Researcher: The target is a putative zinc ribbon domain-containing protein, with this sequence: MDQTTKQMCESCGMPTDDKTSSKFDTRYCIYCQDQNTRVLKSKKEVREGSIQAAMRLMNKSRKEAEKMADEMMSKLPRWQTQKRIS

The starting nanobody is: QWQLVESGGGLVQAGGSLRLSCTASGFKLKHYVTGWYRQTAGNEREWVAFILSGLFAYYADSVKGRFTISRDNAKNTVYLQMNSLKPEDTAVYYCATYYRKGGTMEAYWGQGTPVTVSS

Co-folded model of the target and the binder:
Amino acid sequence: MDQTTKQMCESCGMPTDDKTSSKFDTRYCIYCQDQNTRVLKSKKEVREGSIQAAMRLMNKSRKEAEKMADEMMSKLPRWQTQKRIS
Amino acid sequence: QWQLVESGGGLVQAGGSLRLSCTASGFKLKHYVTGWYRQTAGNEREWVAFILSGLFAYYADSVKGRFTISRDNAKNTVYLQMNSLKPEDTAVYYCATYYRKGGTMEAYWGQGTPVTVSS
């Protein structure tokens, strides 16, 4: 079967392949889900990582990088999930 | 065994257009962040555009509205359509693909394709 049907980490938005997808939950990459503890990075941790990448790779100021990170993360499934039953 | 082969650069008049291509072999571009940088003599490489997925493309402010990045997965090729070119767009344009190695992000670079925009 297609080993790459999930092509993007639903937590951080980075593209993935079979080596960088988490073994425990293929929705996430190995950099968002710890492969020993299965614990996911917090929203704050993921946001900071995205900010730092934009500053380093895209020459963005921190304020610009924060805006980009917030906008990108708002479109990712992990941060849109609602699980409450009233 | 990875290769990135850039093409499409050349000499063009101000106001003109060019389309740059970056074709990958040995890996599939859709699994990586790919984009374009440019460099003028005596300066550091400047980020131009990235494509993360079909929904996420990003541009430097200096090129927004004039340049468009796209990807053709069947041809394993990333394009940079450059319209309304200005003399300040003169540079060597590099394709870069980022991958993670041991938790760090590393770049694989093409050889570059020169673009000269005459006034």

Modeller: All structures and binding effects here are computational predictions, with no experimental measurements behind them.

Researcher: Numbering each chain sequentially, if Leu52Ile + Met105Trp were the only difference from the starting binder, would predicted binding remain the same?

Modeller: No, it would increase, and this candidate becomes the incumbent. In CDR2, Leu52 only grazes target Gly13 and Pro15, whereas Ile52 rests against target Met14. In CDR3, Trp105 keeps the methionine's contact with Met14 and also reaches Ala53 and Leu57 on a target helix, while binder Val33 loses Met14. The broad indole plausibly covers more nonpolar surface, but neither edit can take the credit alone.

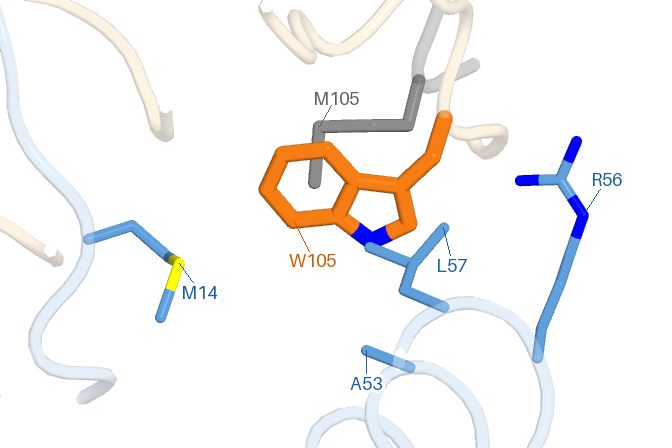
Met105Trp beside target Met14, Ala53, Arg56 and Leu57, with the old side chain gray, the new one orange and target residues blue. Only one of the repeated predictions is pictured each time, with dashes for its possible hydrogen bonds; the text goes by what most predictions agree on, which may be fewer bonds.

Researcher: Describe the change in predicted affinity resulting from Phe50Ser.

Modeller: Predicted affinity rises, and the edit is carried forward. Phe50 in CDR2 lies against target Leu57 and Met58, while serine just brushes Met58. Its neighbours gain, however: binder Val33 now meets target Leu57, framework Trp47 meets target Asn59, and Ile52 meets target Met58. Removing the bulky ring may let them settle closer.

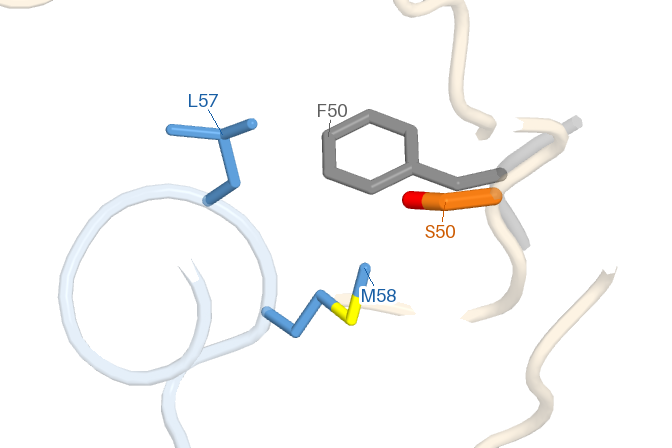
Phe50Ser with target Leu57 and Met58.

Researcher: Is His31Ser + Tyr32Phe a predicted improvement or a regression?

Modeller: Neither; it performs on par, so the incumbent stays. In CDR1, His31 hydrogen-bonds to target Gln7 and the Thr16 backbone and leans on Asp17. Ser31 hydrogen-bonds to Asp17 instead, which may compensate. Binder residue 32 hardly reaches the target with either ring. Binder Trp47 also loses its backbone hydrogen bond to target Asn59, with no evident net cost.

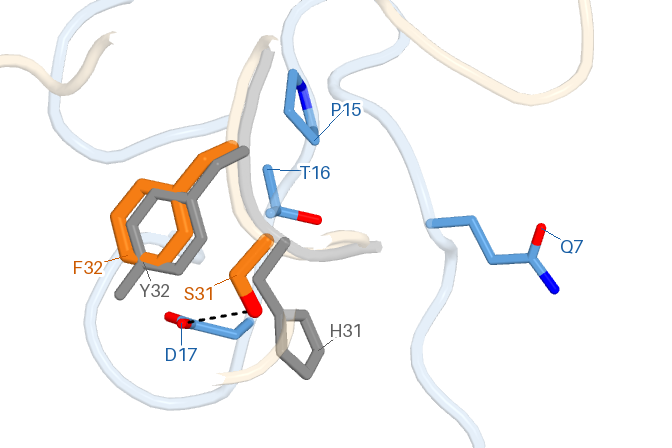
His31Ser + Tyr32Phe with target Gln7, Pro15, Thr16 and Asp17.

Researcher: Is the binder expected to bind better with Arg100Phe?

Modeller: No, worse. Both side chains at this CDR3 position sit against target Tyr31. Elsewhere, binder Val33 gains target Met14, and Trp47 loses its bond to target Asn59. Arginine's flat, charged tip can interact favorably with an aromatic ring, which may be what phenylalanine lacks.

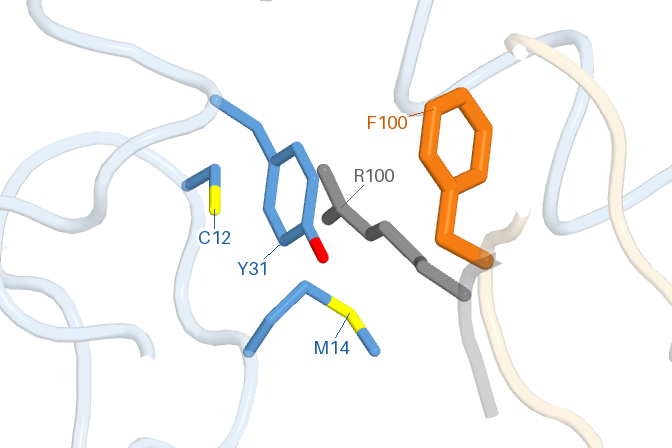
Arg100Phe with target Cys12, Met14 and Tyr31.

Researcher: With Tyr32Thr + Ile52Met, would modelled binding remain the same?

Modeller: No, it would decrease sharply. Met52 keeps target Met14 but exchanges Met58 for Gly13, while binder Ser50 picks up Met58. Thr32, like the tyrosine, only skims the target. Branched isoleucine may fit better between the target methionines, or the ring at 32 may support CDR1; this candidate cannot separate those possibilities.

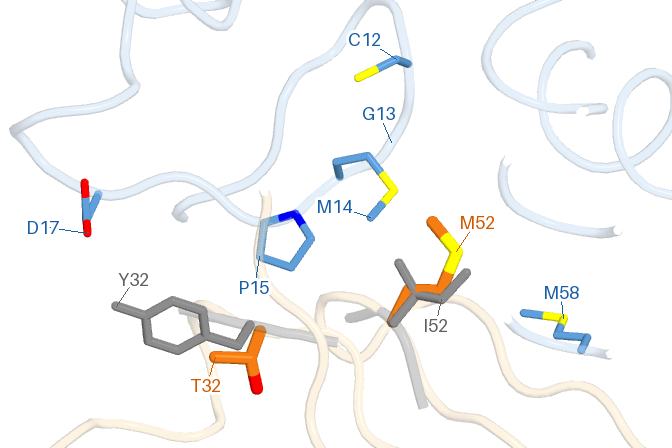
Tyr32Thr + Ile52Met with target Gly13, Met14, Pro15, Asp17 and Met58.

Researcher: What happens to predicted affinity with Ser53Val?

Modeller: It falls steeply. Ser53 in CDR2 makes only glancing contact with target Met8 and Gly13, yet the valine candidate cannot be placed reliably on the target. A branched side chain might crowd this spot or disturb the loop, but the contacts do not establish why.

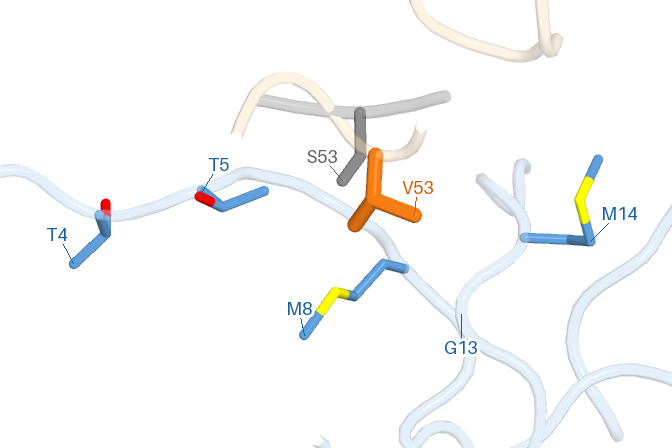
Ser53Val with target Thr4, Thr5, Met8, Gly13 and Met14.

Researcher: In computed binding, is Tyr32Ile + Arg100Lys an improvement or a regression?

Modeller: A large regression. Lys100 still meets target Tyr31, and Ile32 stays at the margin by target Pro15. Binder Val33 gains target Met14, but hydrogen bonds from binder His31 to target Gln7 and from Trp47 to target Asn59 disappear. Position 32 may need a ring, since the phenylalanine candidate holds level while those with threonine or isoleucine drop, though each carries another edit.

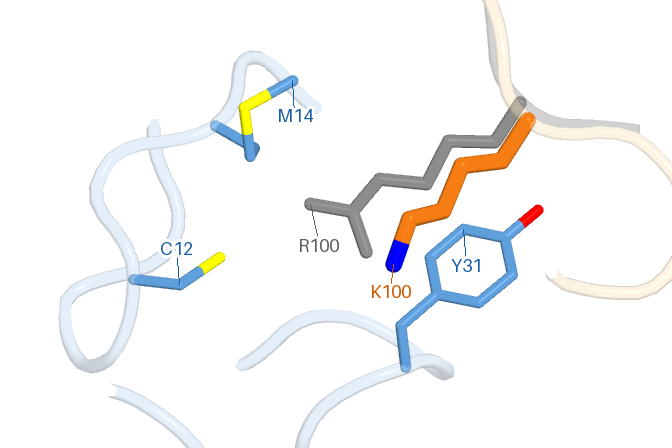
Arg100Lys with target Cys12, Met14 and Tyr31.

Researcher: Does Tyr58Asn give better predicted binding?

Modeller: No, far worse. Binder Tyr58, in CDR2, lies across the target's helical residues Met58 and Met68, and with asparagine no dependable bound arrangement emerges. Aromatic rings pair well with methionine, and a short polar amide probably cannot cover that patch.

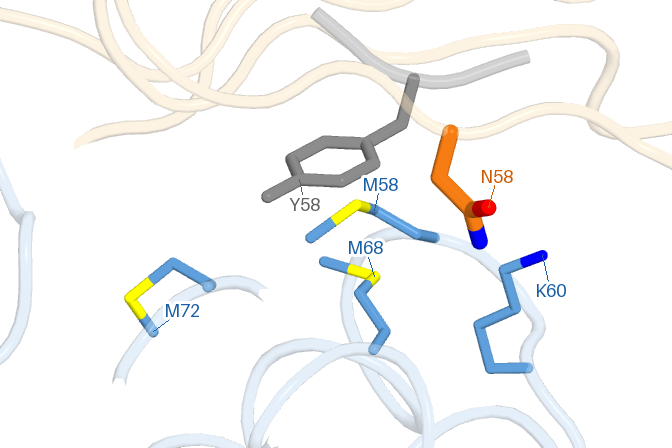
Tyr58Asn with target Met58, Lys60, Met68 and Met72.

Researcher: If Arg100Met were the only difference from the incumbent, would predicted binding remain the same?

Modeller: No, it would decrease. Methionine preserves the contact with target Tyr31, while binder His31 loses its bond to target Gln7. As with phenylalanine, nonpolar contact appears insufficient, suggesting that arginine's guanidinium group contributes.

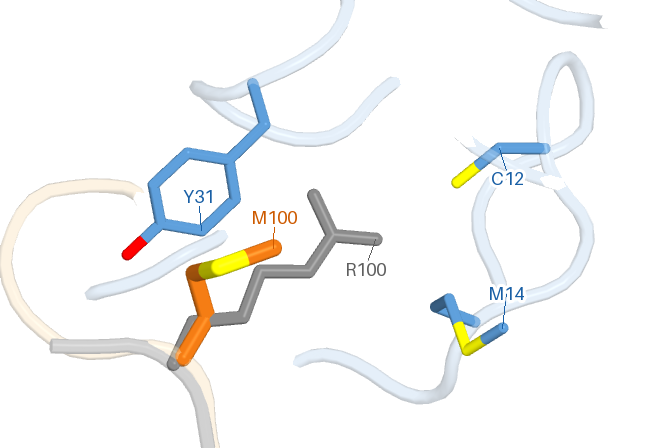
Arg100Met with target Cys12, Met14 and Tyr31.

Researcher: Describe the change in predicted affinity from Trp105Ile + Glu106Asp.

Modeller: It falls a long way. In the incumbent, Trp105 spans target Met14, Ala53, Arg56 and Leu57. Ile105 retains only a backbone hydrogen bond to Arg56. Binder Asp106 grazes that arginine, where Glu106 has no lasting contact. Binder Val33 also shifts from target Leu57 to Met14, and Trp47 lets go of target Asn59. Losing the indole seems the likelier cause, though it is not isolated.

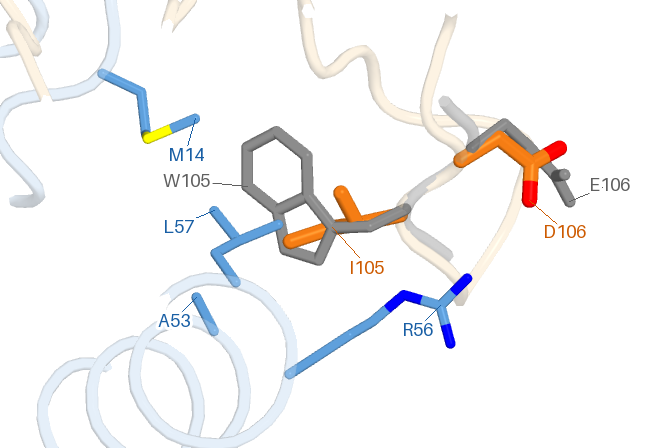
Trp105Ile + Glu106Asp with target Met14, Ala53, Arg56 and Leu57.

Researcher: Is Phe56Gln + Arg100Ile a modelled improvement or a regression?

Modeller: A severe regression, with no trustworthy placement of the binder. Phe56 in CDR2 normally nestles against target Met72, Lys75 and Leu76, a largely nonpolar surface that glutamine probably suits poorly. The candidate also gives up the arginine facing target Tyr31, so both edits may contribute.

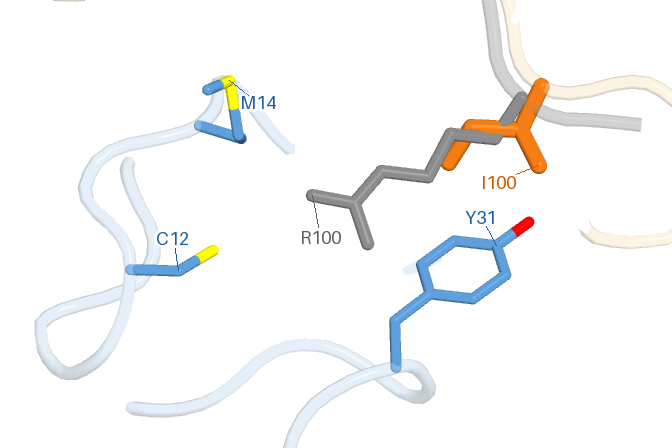
Arg100Ile, laid onto the incumbent's pose, with target Cys12, Met14 and Tyr31.

Researcher: Is binding predicted to be better with Lys30Arg + Tyr98Phe?

Modeller: No, about the same, and the incumbent stays. Either basic residue at CDR1 position 30 scarcely reaches target Pro15. In CDR3, Phe98 rests on target Leu57 just as Tyr98 does, suggesting that the ring makes the contact and the hydroxyl adds little.

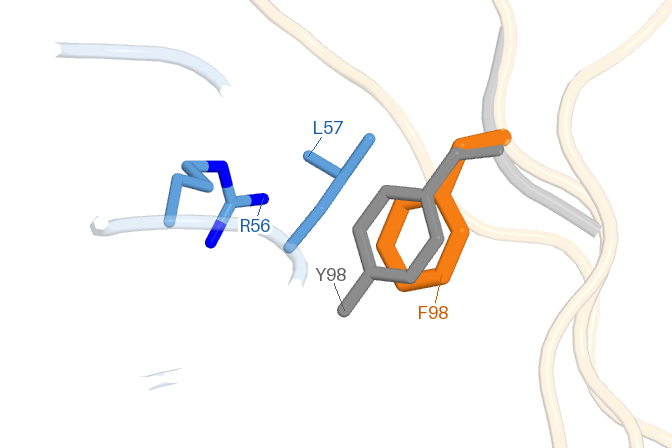
Tyr98Phe with target Arg56 and Leu57.

Researcher: Would computed binding remain the same with Arg100Pro + Trp105Leu?

Modeller: No, it would decrease greatly. Pro100 nearly loses touch with target Tyr31. Leu105 keeps target Leu57 and the backbone bond to Arg56, but not the rest of tryptophan's footprint. Binder Val33 gains target Met14, while Trp47 loses its bond to target Asn59. Reduced coverage could explain the drop, and proline may also constrain CDR3 unfavorably.

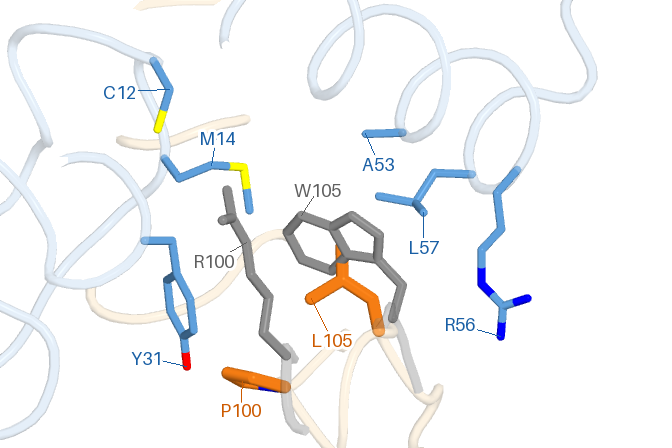
Arg100Pro + Trp105Leu with target Met14, Tyr31, Ala53, Arg56 and Leu57.

Researcher: How does predicted affinity change with Val33Ala + Arg100Lys?

Modeller: It falls. Val33 in CDR1 fits against target Pro15 and Leu57, whereas alanine only brushes Met14 and Pro15. Lys100 keeps target Tyr31 but puts its positive charge near target Lys41, and binder His31 loses its bond to target Gln7. Target Arg56 trades packing against binder Trp105 for contact with Thr104 and a salt bridge to Glu106. Those gains apparently do not offset the lost contacts and possible repulsion.

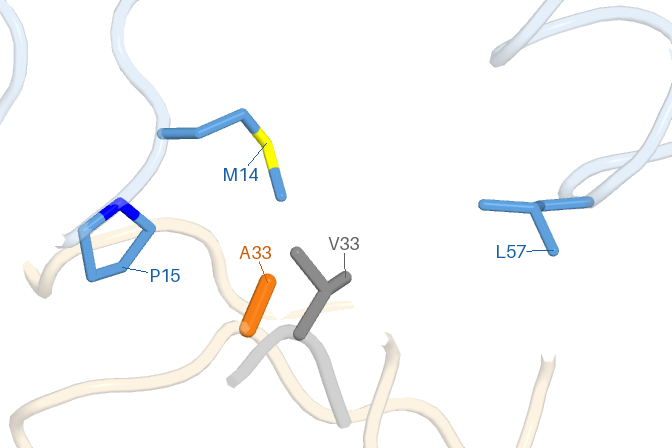
Val33Ala with target Met14, Pro15 and Leu57.

Researcher: For predicted binding, is Tyr58Leu + Trp105Arg an improvement or a regression?

Modeller: A major regression, and the complex is too uncertain to assign new contacts. The edits remove the ring covering target Met58 and Met68 and the indole reaching from target Met14 to Leu57. Arginine would also bring positive charge to a mostly nonpolar site beside target Arg56. Either edit could be responsible.

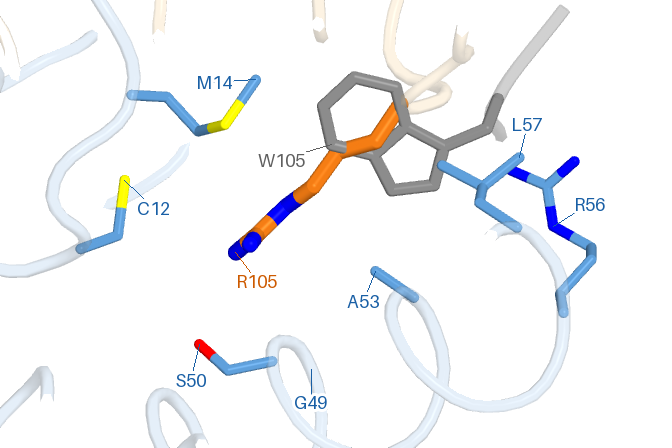
Trp105Arg with target Met14, Ala53, Arg56 and Leu57.

Researcher: Is the binder expected to bind better with Leu55Asn + Ala57Ile?

Modeller: Yes, better, and both CDR2 edits join the incumbent. Leu55 touches target Met8, whereas Asn55 has no persistent partner on the target, and binder residue 57 has none before or after. The contacts do not explain the gain; an effect on loop shape is only a possibility.

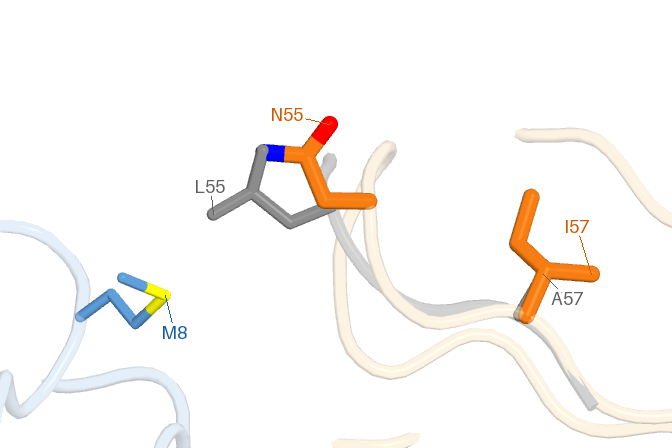
Leu55Asn + Ala57Ile with target Met8.

Researcher: If Arg100Pro + Trp105Leu were applied to this new incumbent, would predicted binding remain the same?

Modeller: No, it would again decrease sharply. This time Pro100 holds on to target Tyr31, and Leu105 keeps target Met14, Leu57 and the backbone bond to Arg56, losing Ala53. Binder Val33 moves from target Leu57 to Met14, which binder Ile52 loses. The pair fares poorly in both backgrounds, so touching similar residues seems no guarantee of an equally good fit.

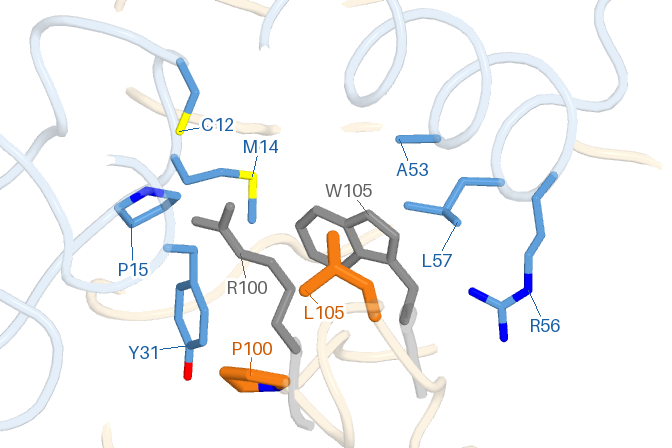
Arg100Pro + Trp105Leu with target Met14, Pro15, Tyr31, Ala53, Arg56 and Leu57.

Researcher: Describe the change in predicted affinity from Tyr59Ala + Arg100Trp.

Modeller: It falls heavily. Ala59 in CDR2 gives up tyrosine's faint contact with target Lys60, while Trp100 still lies against target Tyr31. Binder His31 and Val33 even gain contact with target Thr16 and Met14, respectively. These changes do not account for so large a drop. Losing arginine probably contributes, and Tyr59 may support the binder's own fold.

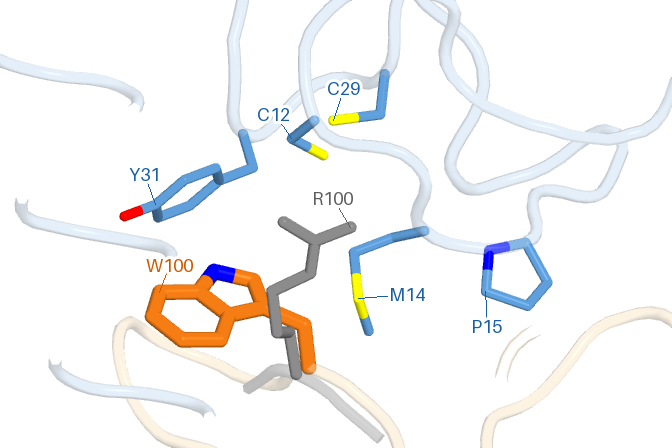
Arg100Trp with target Cys12, Met14, Pro15, Cys29 and Tyr31.

Researcher: Does His31Leu give better modelled binding?

Modeller: No, worse. Leucine stays against target Asp17 but cannot make histidine's hydrogen bonds to target Gln7 and the Thr16 backbone. A new backbone hydrogen bond from binder framework Arg45 to target Asn59 does not rescue the candidate. Since the serine candidate keeps a hydrogen bond here and holds level, this position seems to prefer a polar side chain.

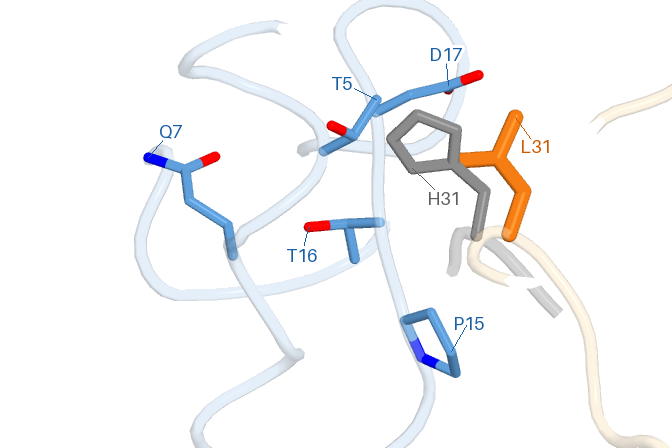
His31Leu with target Thr5, Gln7, Pro15, Thr16 and Asp17.

Researcher: Which candidate ranks best overall?

Modeller: The one carrying Phe50Ser + Leu52Ile + Leu55Asn + Ala57Ile + Met105Trp, which is predicted to bind far better than the start, with a confidently modelled interface.

Its sequence is: QWQLVESGGGLVQAGGSLRLSCTASGFKLKHYVTGWYRQTAGNEREWVASIISGNFIYYADSVKGRFTISRDNAKNTVYLQMNSLKPEDTAVYYCATYYRKGGTWEAYWGQGTPVTVSS

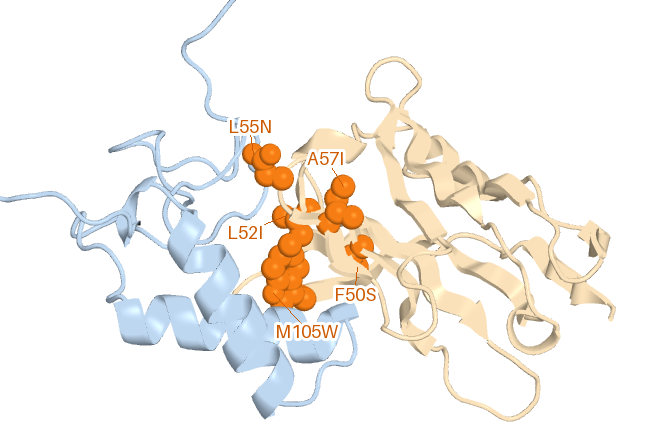
The whole final complex, with the target pale blue, the binder pale orange and side chains that differ from the start as orange spheres.

Researcher: What does this target want from a binder?

Modeller: The predictions favor aromatic coverage of its methionine-rich surface: binder Trp105 over target Met14, Ala53 and Leu57, binder Tyr58 over target Met58 and Met68, and binder Phe56 over target Met72, Lys75 and Leu76. Of these, only Tyr58 is probed by a lone edit. Between the rings, they favor compact binder residues, with branched Val33 and Ile52 and a small serine at 50. Either tyrosine or phenylalanine appears to serve at 98. The framework takes part too, with Trp47 along target Met58 to Lys60 and Tyr37 hydrogen-bonded to the backbone of target Leu57.

Among the polar positions, the predictions favor a hydrogen-bonding side chain at binder 31, and arginine at binder 100 against target Tyr31. They also favor binder Asn55 with Ile57, for unclear reasons. They argue against replacing Arg100, putting valine at 53 or leucine at 31, and keeping phenylalanine at 50. Candidates that lose a ring at binder 56, 58 or 105 all rank far lower, as do those losing one at 32 or 59, although paired edits leave most of the individual costs uncertain.